Client: The target is a DUF1934 domain-containing protein, with this sequence: MKIKIKSLDNFKQNYEKLFELEKIINLEEKKEYHYKDEYGNCKIIDKIDSIEIYRHGEINSKQIFKNNKNTSFTYITTKFRGKYEIFTKKFEKENGKIVLEYDIIHSNEIINSINLEIQLINI

The starting minibinder is: MKKELYGKVIDLLYIANKEVEKQKSKEDAEEVIKKLERAVALIDDTAGNKSKVKSVDKFIKFMNSIDAGGWSDEFFEIYEKLKEVNEKLK

Co-folded model of the target and the binder:
């Protein structure tokens, strides 16, 4: 089973990559999808009212997405600790697909806007 | 290339934070830090390469617009490598 990460940002560049799922954890109130990307271990936590994306490795980061809310985005390396905000404008889930539209905010300014699709692929 | 660009931005930000208190213009030094932090917005690994390149271009343009003589040789060594990597990605 694989996970497809697809995005489009302010510059209309498509990013699309397919990763092997190492583990799926199904709990009563959340699902966890575990995979590796070029920066390390990645975890997506799919909850009823939120999505959380974690990275651990060369990059340690946490992104929280809640519909129509400002949430935190933290980023930690050995040389830098950054805090940004995410404002999620669109939050949809259907048929194994998660769609997020959000702004990344730094110093009260929008510095990027992203459409993100997360899709589970059987095979 | 994406990882290399990111690495140079992080290295430069680390050096800049160590040197920010030595700069004559606090406002310029804080803007250098701010623009580097925004270039690190590659944290969203799903953002396209053009947004990363353009963010770094904004930083380079700012550096060209100020009296940058207060930054160290270590800073400028990494800065020149950053410009080199960014040019390759255009």
């Amino acid at each position: 089973m694989k996970i497809k990460i697809k995005s489009l940002d302010n510059f209309k560049q498509n990013y699309e990559k397919l990763f092997e799922l190492e583990k799926i954890i199904n709990l009563e109130e959340k699902k966890e999808y575990h995979y590796k990307d070029e920066y390390g271990n990645c975890k997506i936590i799919d909850k009823i009212d939120s999505i959380e994306i974690y990275r651990h490795g060369e990059i340690n980061s946490k992104q929280i997405f809640k519909n129509n809310k400002n949430t935190s985005f933290t980023y930690i390396t050995t040389k830098f600790r950054g805090k940004y905000e995410i404002f999620t404008k669109k939050f949809e889930k259907e048929n194994g697909k998660i769609v997020l539209e959000y702004d990344i905010i730094h110093s009260n300014e929008i510095i990027n806007s992203i459409n993100l699709e997360i899709q589970l692929i059987n095979i | 290339m994406k990882k290399e660009l990111y690495g140079k931005v992080i290295d430069l930000l680390y050096i800049a934070n160590k040197e920010v208190e030595k700069q004559k213009s606090k406002e310029d030094a804080e803007e250098v830090i701010k623009k580097l932090e925004r270039a690190v917005a590659l944290i969203d690994d799903t953002a396209g390469n053009k947004s990363k390149v353009k963010s770094v271009d904004k930083f380079i343009k700012f550096m060209n617009s100020i009296d940058a003589g207060g930054w160290s040789d270590e800073f400028f060594e990494i800065y020149e490598k950053l410009k080199e990597v960014n040019e390759k990605l255009k």

Consultant: All the structures and outcomes here are computed predictions, and none has been confirmed by experiment.

Client: The first round changes binder Lys3 to Arg, Ala41 to Ile and Asp45 to Tyr. What happens?

Consultant: Lys3 rests on target Tyr39 and forms a salt bridge with target Glu58, Ala41 grazes target Ile111, and Asp45 sits near the like charge of target Asp37. The variant scores below the start, which remains the working design. It has no reliable bound position, so contacts cannot explain the loss.

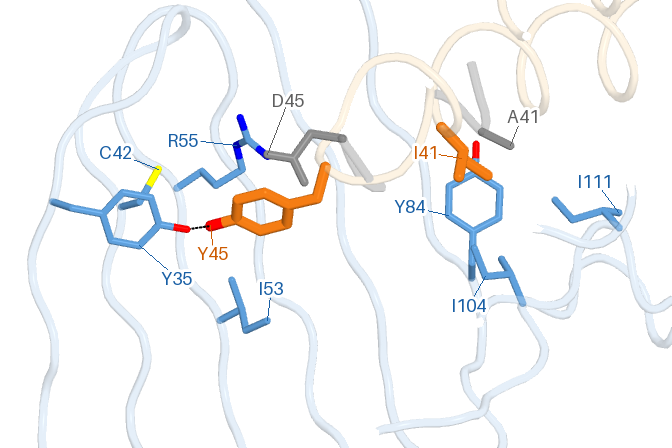
Ala41 to Ile and Asp45 to Tyr near target Arg55, Tyr84, Ile104 and Ile111, with old side chains gray, new ones orange and target residues blue. Each close-up shows one of several predicted models, with close polar atoms joined by dashes; some don't hold up in repeat predictions, and the text doesn't count them.

Client: What about Tyr6 to Leu, Glu37 to Ala and Ser65 to Lys?

Consultant: Tyr6, in the binder's first helix, lies against target Ile59 and Tyr75. Glu37, in the second, touches target Phe80, hydrogen-bonds to target His106 and has a backbone hydrogen bond with target Tyr84. Ser65 has no lasting contact. The predicted loss is large, and the binder's placement becomes uncertain. Removing the glutamate's bond may contribute, but no change is isolated.

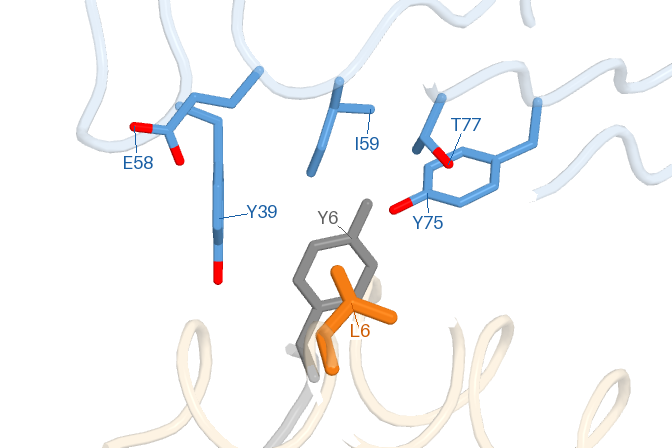
Tyr6 to Leu, laid onto the earlier pose, near target Ile59 and Tyr75.

Client: And Lys3 to Glu, Ile10 to Met and Ser51 to Asn?

Consultant: Lys3 pairs with target Glu58, Ile10 leans on target Lys79 and Phe80, and Ser51, in the third helix, hydrogen-bonds to target Asp9 and touches target Phe11. The modelled interaction gets much weaker. No dependable pose emerges, though a glutamate facing target Glu58 could turn attraction into repulsion. The other changes may also matter.

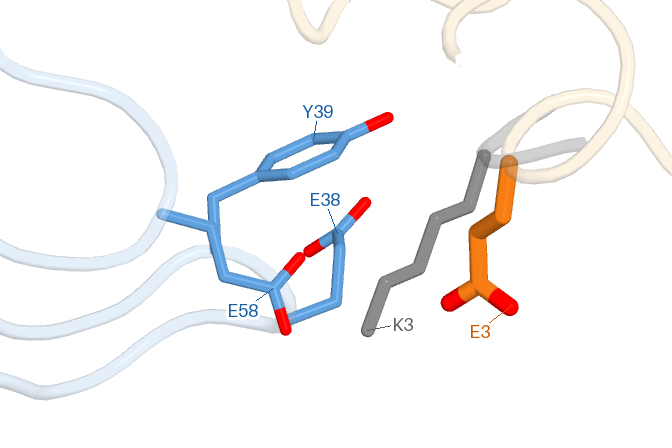
Lys3 to Glu, laid onto the earlier pose, beside target Glu38, Tyr39 and Glu58.

Client: How do Lys3 to Arg, Tyr6 to Leu and Glu84 to Lys fare?

Consultant: Lys3 contacts target Tyr39 and Glu58, Tyr6 contacts target Ile59 and Tyr75, and Glu84, in the fourth helix, has no regular partner. Together they give a predicted gain and enter the working design. Arg3 keeps only target Tyr39, Leu6 keeps only target Ile59, and Lys84 finds no partner either. Binder Ile10 also leaves target Phe80, so the contacts do not account for the gain.

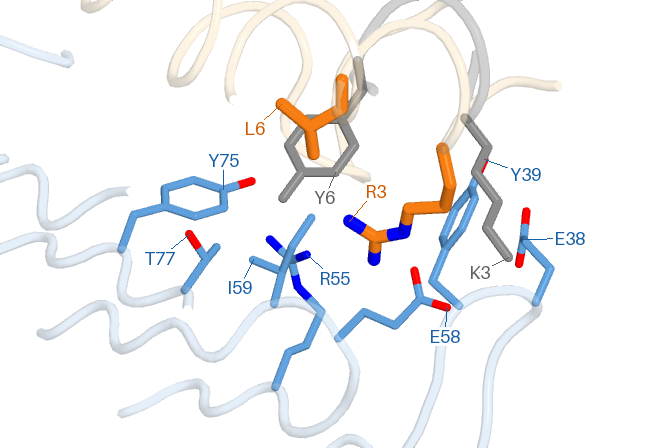
Lys3 to Arg and Tyr6 to Leu, with target Tyr39, Glu58, Ile59 and Tyr75.

Client: What does Thr46 to Gly do?

Consultant: Thr46, in the loop after the second helix, makes a backbone hydrogen bond with target Ser7. The change is predicted to boost binding and is carried forward. The binder shifts, giving backbone bonds from Gly46 to target Arg55 and from Asp45 to target Gln63. Asp45 moves away from target Asp37, though it gives up a salt bridge with target Arg55. Glycine's flexibility may allow this rearrangement.

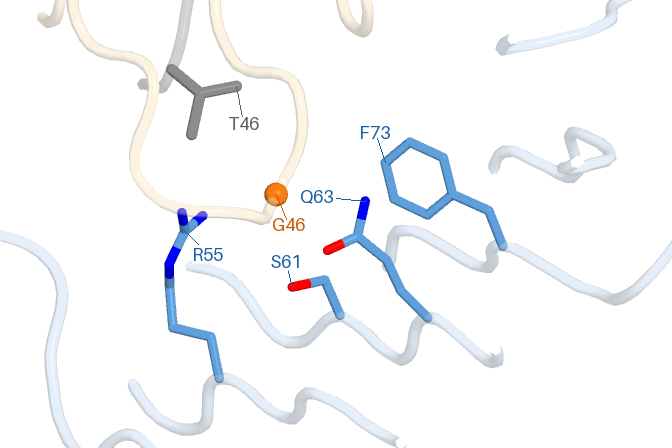
Thr46 to Gly, with the old binder laid onto the new pose, near target Arg55 and Gln63.

Client: Suppose we combine Glu37 to Ala, Gly46 to Ser and Ser51 to Ala?

Consultant: Glu37 engages target Phe80, Tyr84 and His106, Gly46 bonds to target Arg55, and Ser51 now bonds to the backbone of target Asn14. This scores far below the working design. In a shifted pose, Ala37 loses target His106, Ser46 only brushes target Asp9, and Ala51 meets target Phe11. The lost hydrogen bonds are a plausible cause, though the blame cannot be divided.

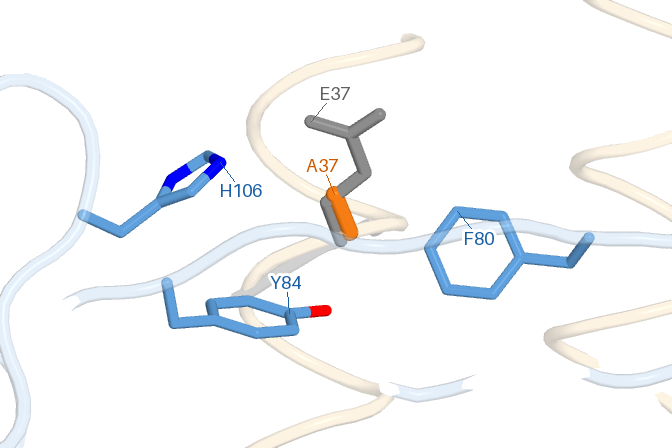
Glu37 to Ala beside target Phe80, Tyr84 and His106.

Client: How about Asp44 to Pro?

Consultant: Asp44, late in the second helix, forms a salt bridge with target Arg55 and both touches and hydrogen-bonds to target Tyr75. A large predicted loss follows, with no trustworthy placement of the binder. Proline removes the carboxylate and tends to disrupt helices, and either effect could be responsible.

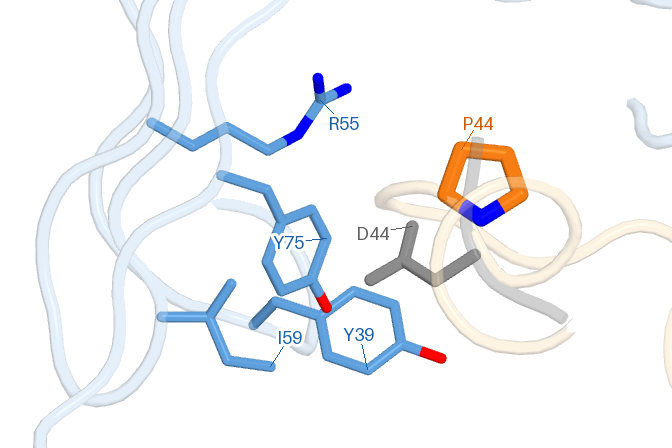
Asp44 to Pro near target Arg55 and Tyr75.

Client: And Asp45 to Tyr by itself?

Consultant: Asp45 has its backbone bond to target Gln63 and lies against target Ile114. The change is predicted to diminish binding sharply. The binder moves, and Tyr45 finds no stable contact. The hydrogen bonds from Asp44 to target Tyr75 and from Gly46 to target Arg55 disappear, suggesting that in this setting the ring disturbs its neighbors without compensation.

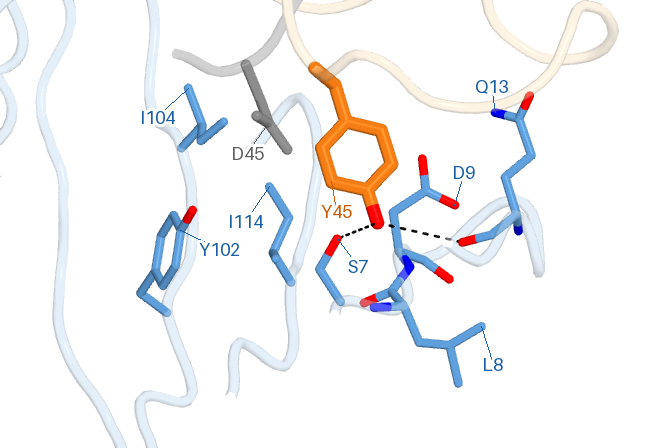
Asp45 to Tyr, with target Ser7, Asp9, Tyr102 and Ile114.

Client: What about Asp45 to Met?

Consultant: Again the aspartate starts beside target Gln63 and Ile114. The modelled interaction gets far weaker, even though Met45 reaches target Gln63, Phe73, Tyr102, Ile104 and Ile114. The same neighboring hydrogen bonds break, and the added nonpolar contact apparently cannot make up for them.

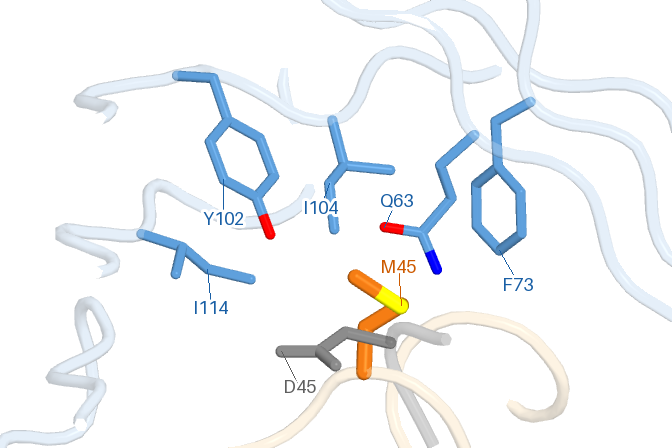
Asp45 to Met among target Gln63, Phe73, Tyr102, Ile104 and Ile114.

Client: What comes of Lys52 to Tyr?

Consultant: Lys52, in the third helix, has a backbone hydrogen bond with target Gln13. The variant scores about level with the working design and is not kept. Tyr52 holds no steady contact and Gly46 loses its bond to target Arg55, while Glu37 settles against target His106. These differences may offset one another.

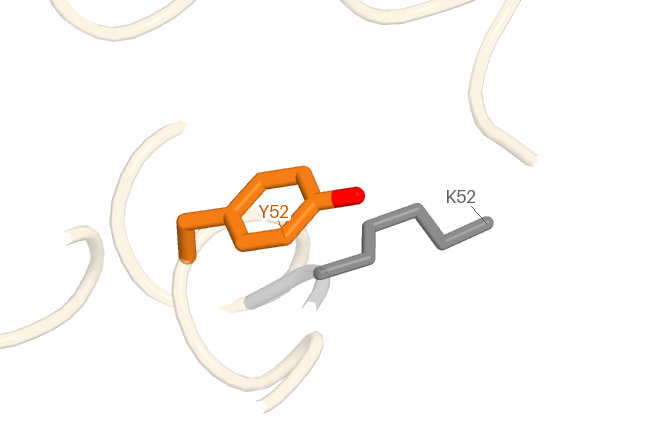
Lys52 to Tyr, with the old binder laid onto the new pose and no target residue close enough to draw.

Client: And Leu13 to Phe with Val40 to Ala?

Consultant: Leu13 and Val40 meet target Phe80 from separate helices, and Val40 also touches target Tyr75. The pair brings a large predicted loss and leaves the pose unresolved. Phenylalanine might crowd this aromatic patch, or alanine might leave a gap; the round cannot distinguish them.

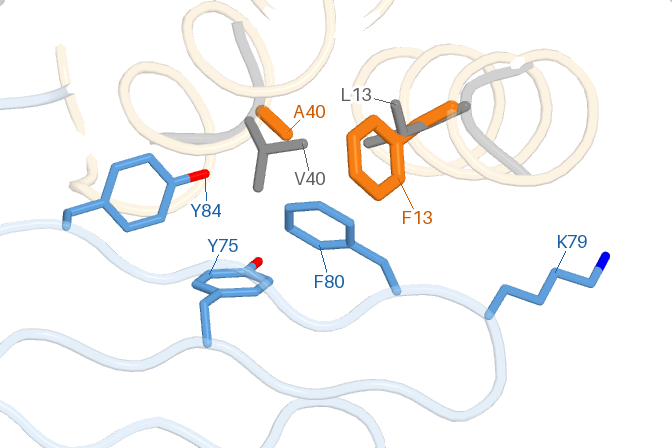
Leu13 to Phe and Val40 to Ala, laid onto the earlier pose, near target Tyr75 and Phe80.

Client: How do Ala41 to Ile and Asp45 to Tyr fare on the working design?

Consultant: Ala41 touches target Tyr84, and Asp45 contacts target Gln63 and Ile114. The variant scores above the working design, and both changes are kept. In a shifted pose, Ile41 nestles among target Phe73, Tyr75, Tyr84, Ile104 and Ile111, a hydrophobic patch suited to its branched side chain. Tyr45 hydrogen-bonds to target Arg55 and Ser61 and lies against target Phe73 and Tyr75.

Since Tyr45 alone is a large predicted loss, Ile41 probably helps seat the binder where the ring fits. Context matters too: the same pair loses in the first round, where the binder still has Tyr6, Thr46 and Glu84.

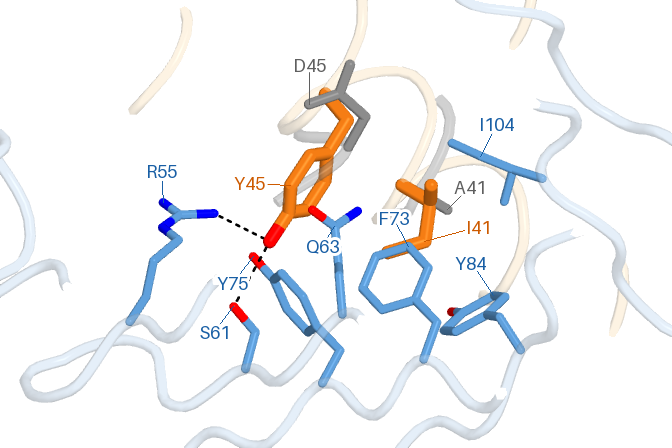
Ala41 to Ile and Asp45 to Tyr, with target Arg55, Ser61, Phe73, Tyr75 and Tyr84.

Client: What does Arg38 to Ser do?

Consultant: Arg38, in the second helix, hydrogen-bonds to target His106, forms a salt bridge with target Glu109 and touches target Ile111. Predicted binding is essentially unchanged, and arginine stays. Ser38 retains only target Ile111. Perhaps the polar contacts add little net benefit because water competes for the same groups.

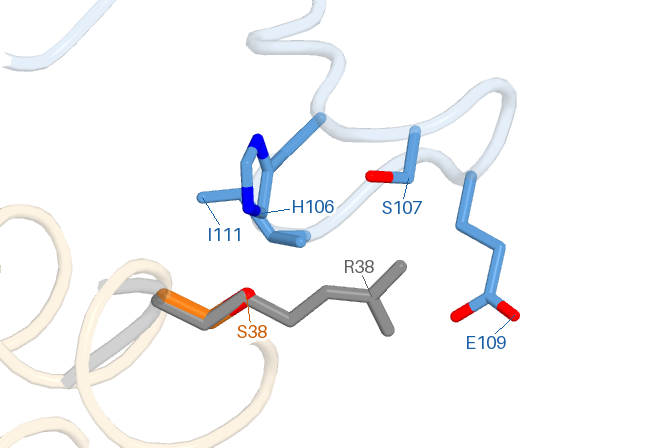
Arg38 to Ser near target His106, Glu109 and Ile111.

Client: And Ser51 to Ala by itself?

Consultant: Ser51 now rests on target Phe11. The modelled interaction gets stronger, so Ala51 joins the working design. The contact is the same, but a methyl group may suit the aromatic ring better than a hydroxyl, and alanine favors helices. The sixth round includes this change and loses, which shows how little a combination says about each member.

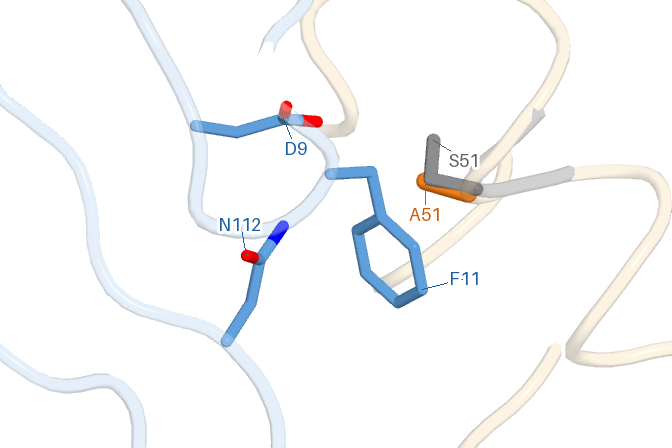
Ser51 to Ala beside target Asp9, Phe11 and Asn112.

Client: What about Val40 to Ile?

Consultant: Val40 sits against target Tyr75 and Phe80. The prediction hardly moves, and valine is retained. Ile40 touches the same rings, so the extra carbon seems tolerated without adding anything useful.

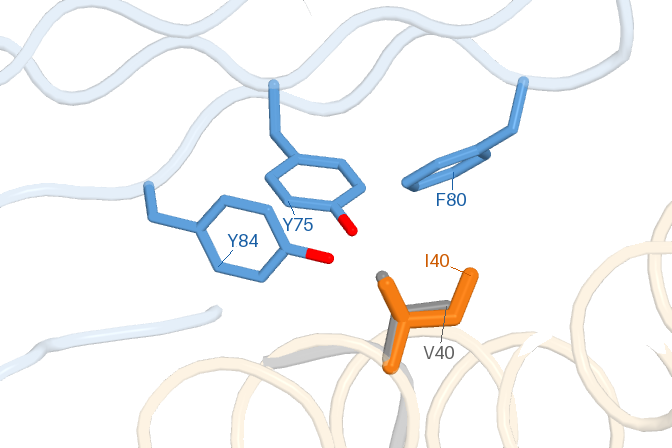
Val40 to Ile, with target Tyr75, Phe80 and Tyr84.

Client: How does Arg38 to Gln compare?

Consultant: Arg38 still contacts target His106, Glu109 and Ile111. The variant scores about the same and is not adopted. Gln38 hydrogen-bonds to target His106 and Glu109, while binder Lys34 picks up a salt bridge to that glutamate. Taken with the serine result, this suggests that position 38 needs no positive charge.

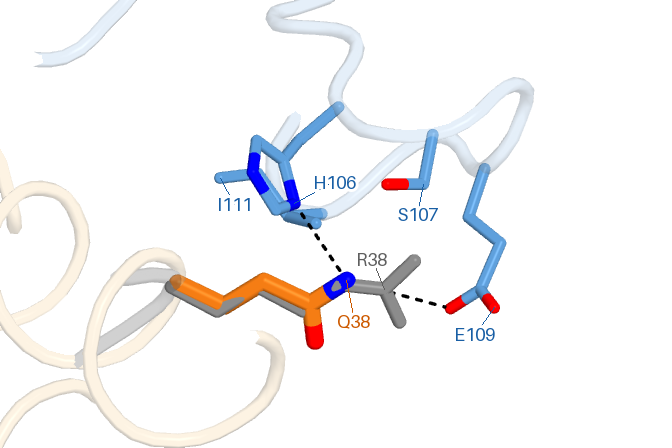
Arg38 to Gln near target His106, Glu109 and Ile111.

Client: And Val40 to Leu with Gly48 to Leu?

Consultant: Val40 touches target Tyr75 and Phe80, while Gly48, in the loop, skims target Asp9 and Gln13. These changes are predicted to diminish binding greatly. Leu40 keeps both rings and Leu48 meets target Gln13, but backbone hydrogen bonds are lost between Glu37 and target Tyr84 and between Arg38 and target His106. Either leucine's shape at 40 or a less flexible loop could be the cause.

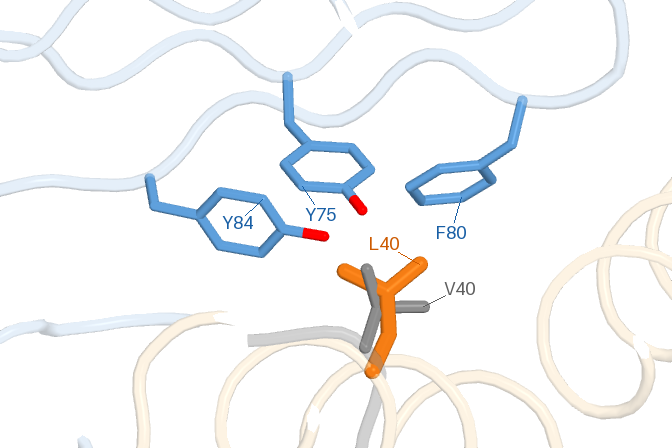
Val40 to Leu beside target Tyr75, Phe80 and Tyr84.

Client: Which design comes out best overall?

Consultant: The one carrying Lys3 to Arg, Tyr6 to Leu, Ala41 to Ile, Asp45 to Tyr, Thr46 to Gly, Ser51 to Ala and Glu84 to Lys. It scores far above the start, with a confidently predicted interface. Its sequence is: MKRELLGKVIDLLYIANKEVEKQKSKEDAEEVIKKLERAVILIDYGAGNKAKVKSVDKFIKFMNSIDAGGWSDEFFEIYEKLKKVNEKLK

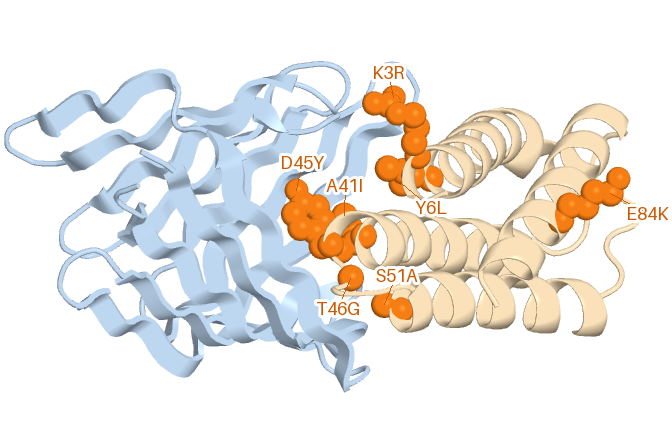
The whole final complex, with the target pale blue, the binder pale orange and side chains that differ from the start as orange spheres.

Client: So what does this target want from a binder?

Consultant: The predictions favor a second helix that covers the target's aromatic surface: valine or isoleucine at binder position 40, and isoleucine at 41 paired with tyrosine at 45, whose hydroxyl can reach target Arg55 and Ser61. Acidic residues flank that core, with Asp44 engaging target Arg55 and Tyr75, and Glu37 engaging target His106. Beyond the helix, they favor glycine at 46 and a small nonpolar residue at 51 against target Phe11.

In the first helix, the best design places Arg3 by target Glu58, Asp11 by target Lys79 and Leu13 on target Phe80, though their separate contributions are untested. Binder position 38 accepts several polar side chains.

The predictions argue against proline at 44 and against tyrosine or methionine at 45 while 41 is still alanine. With less certainty, because these appear only in combinations, they also disfavor glutamate at 3, alanine at 37, phenylalanine at 13 with alanine at 40, and leucine at both 40 and 48.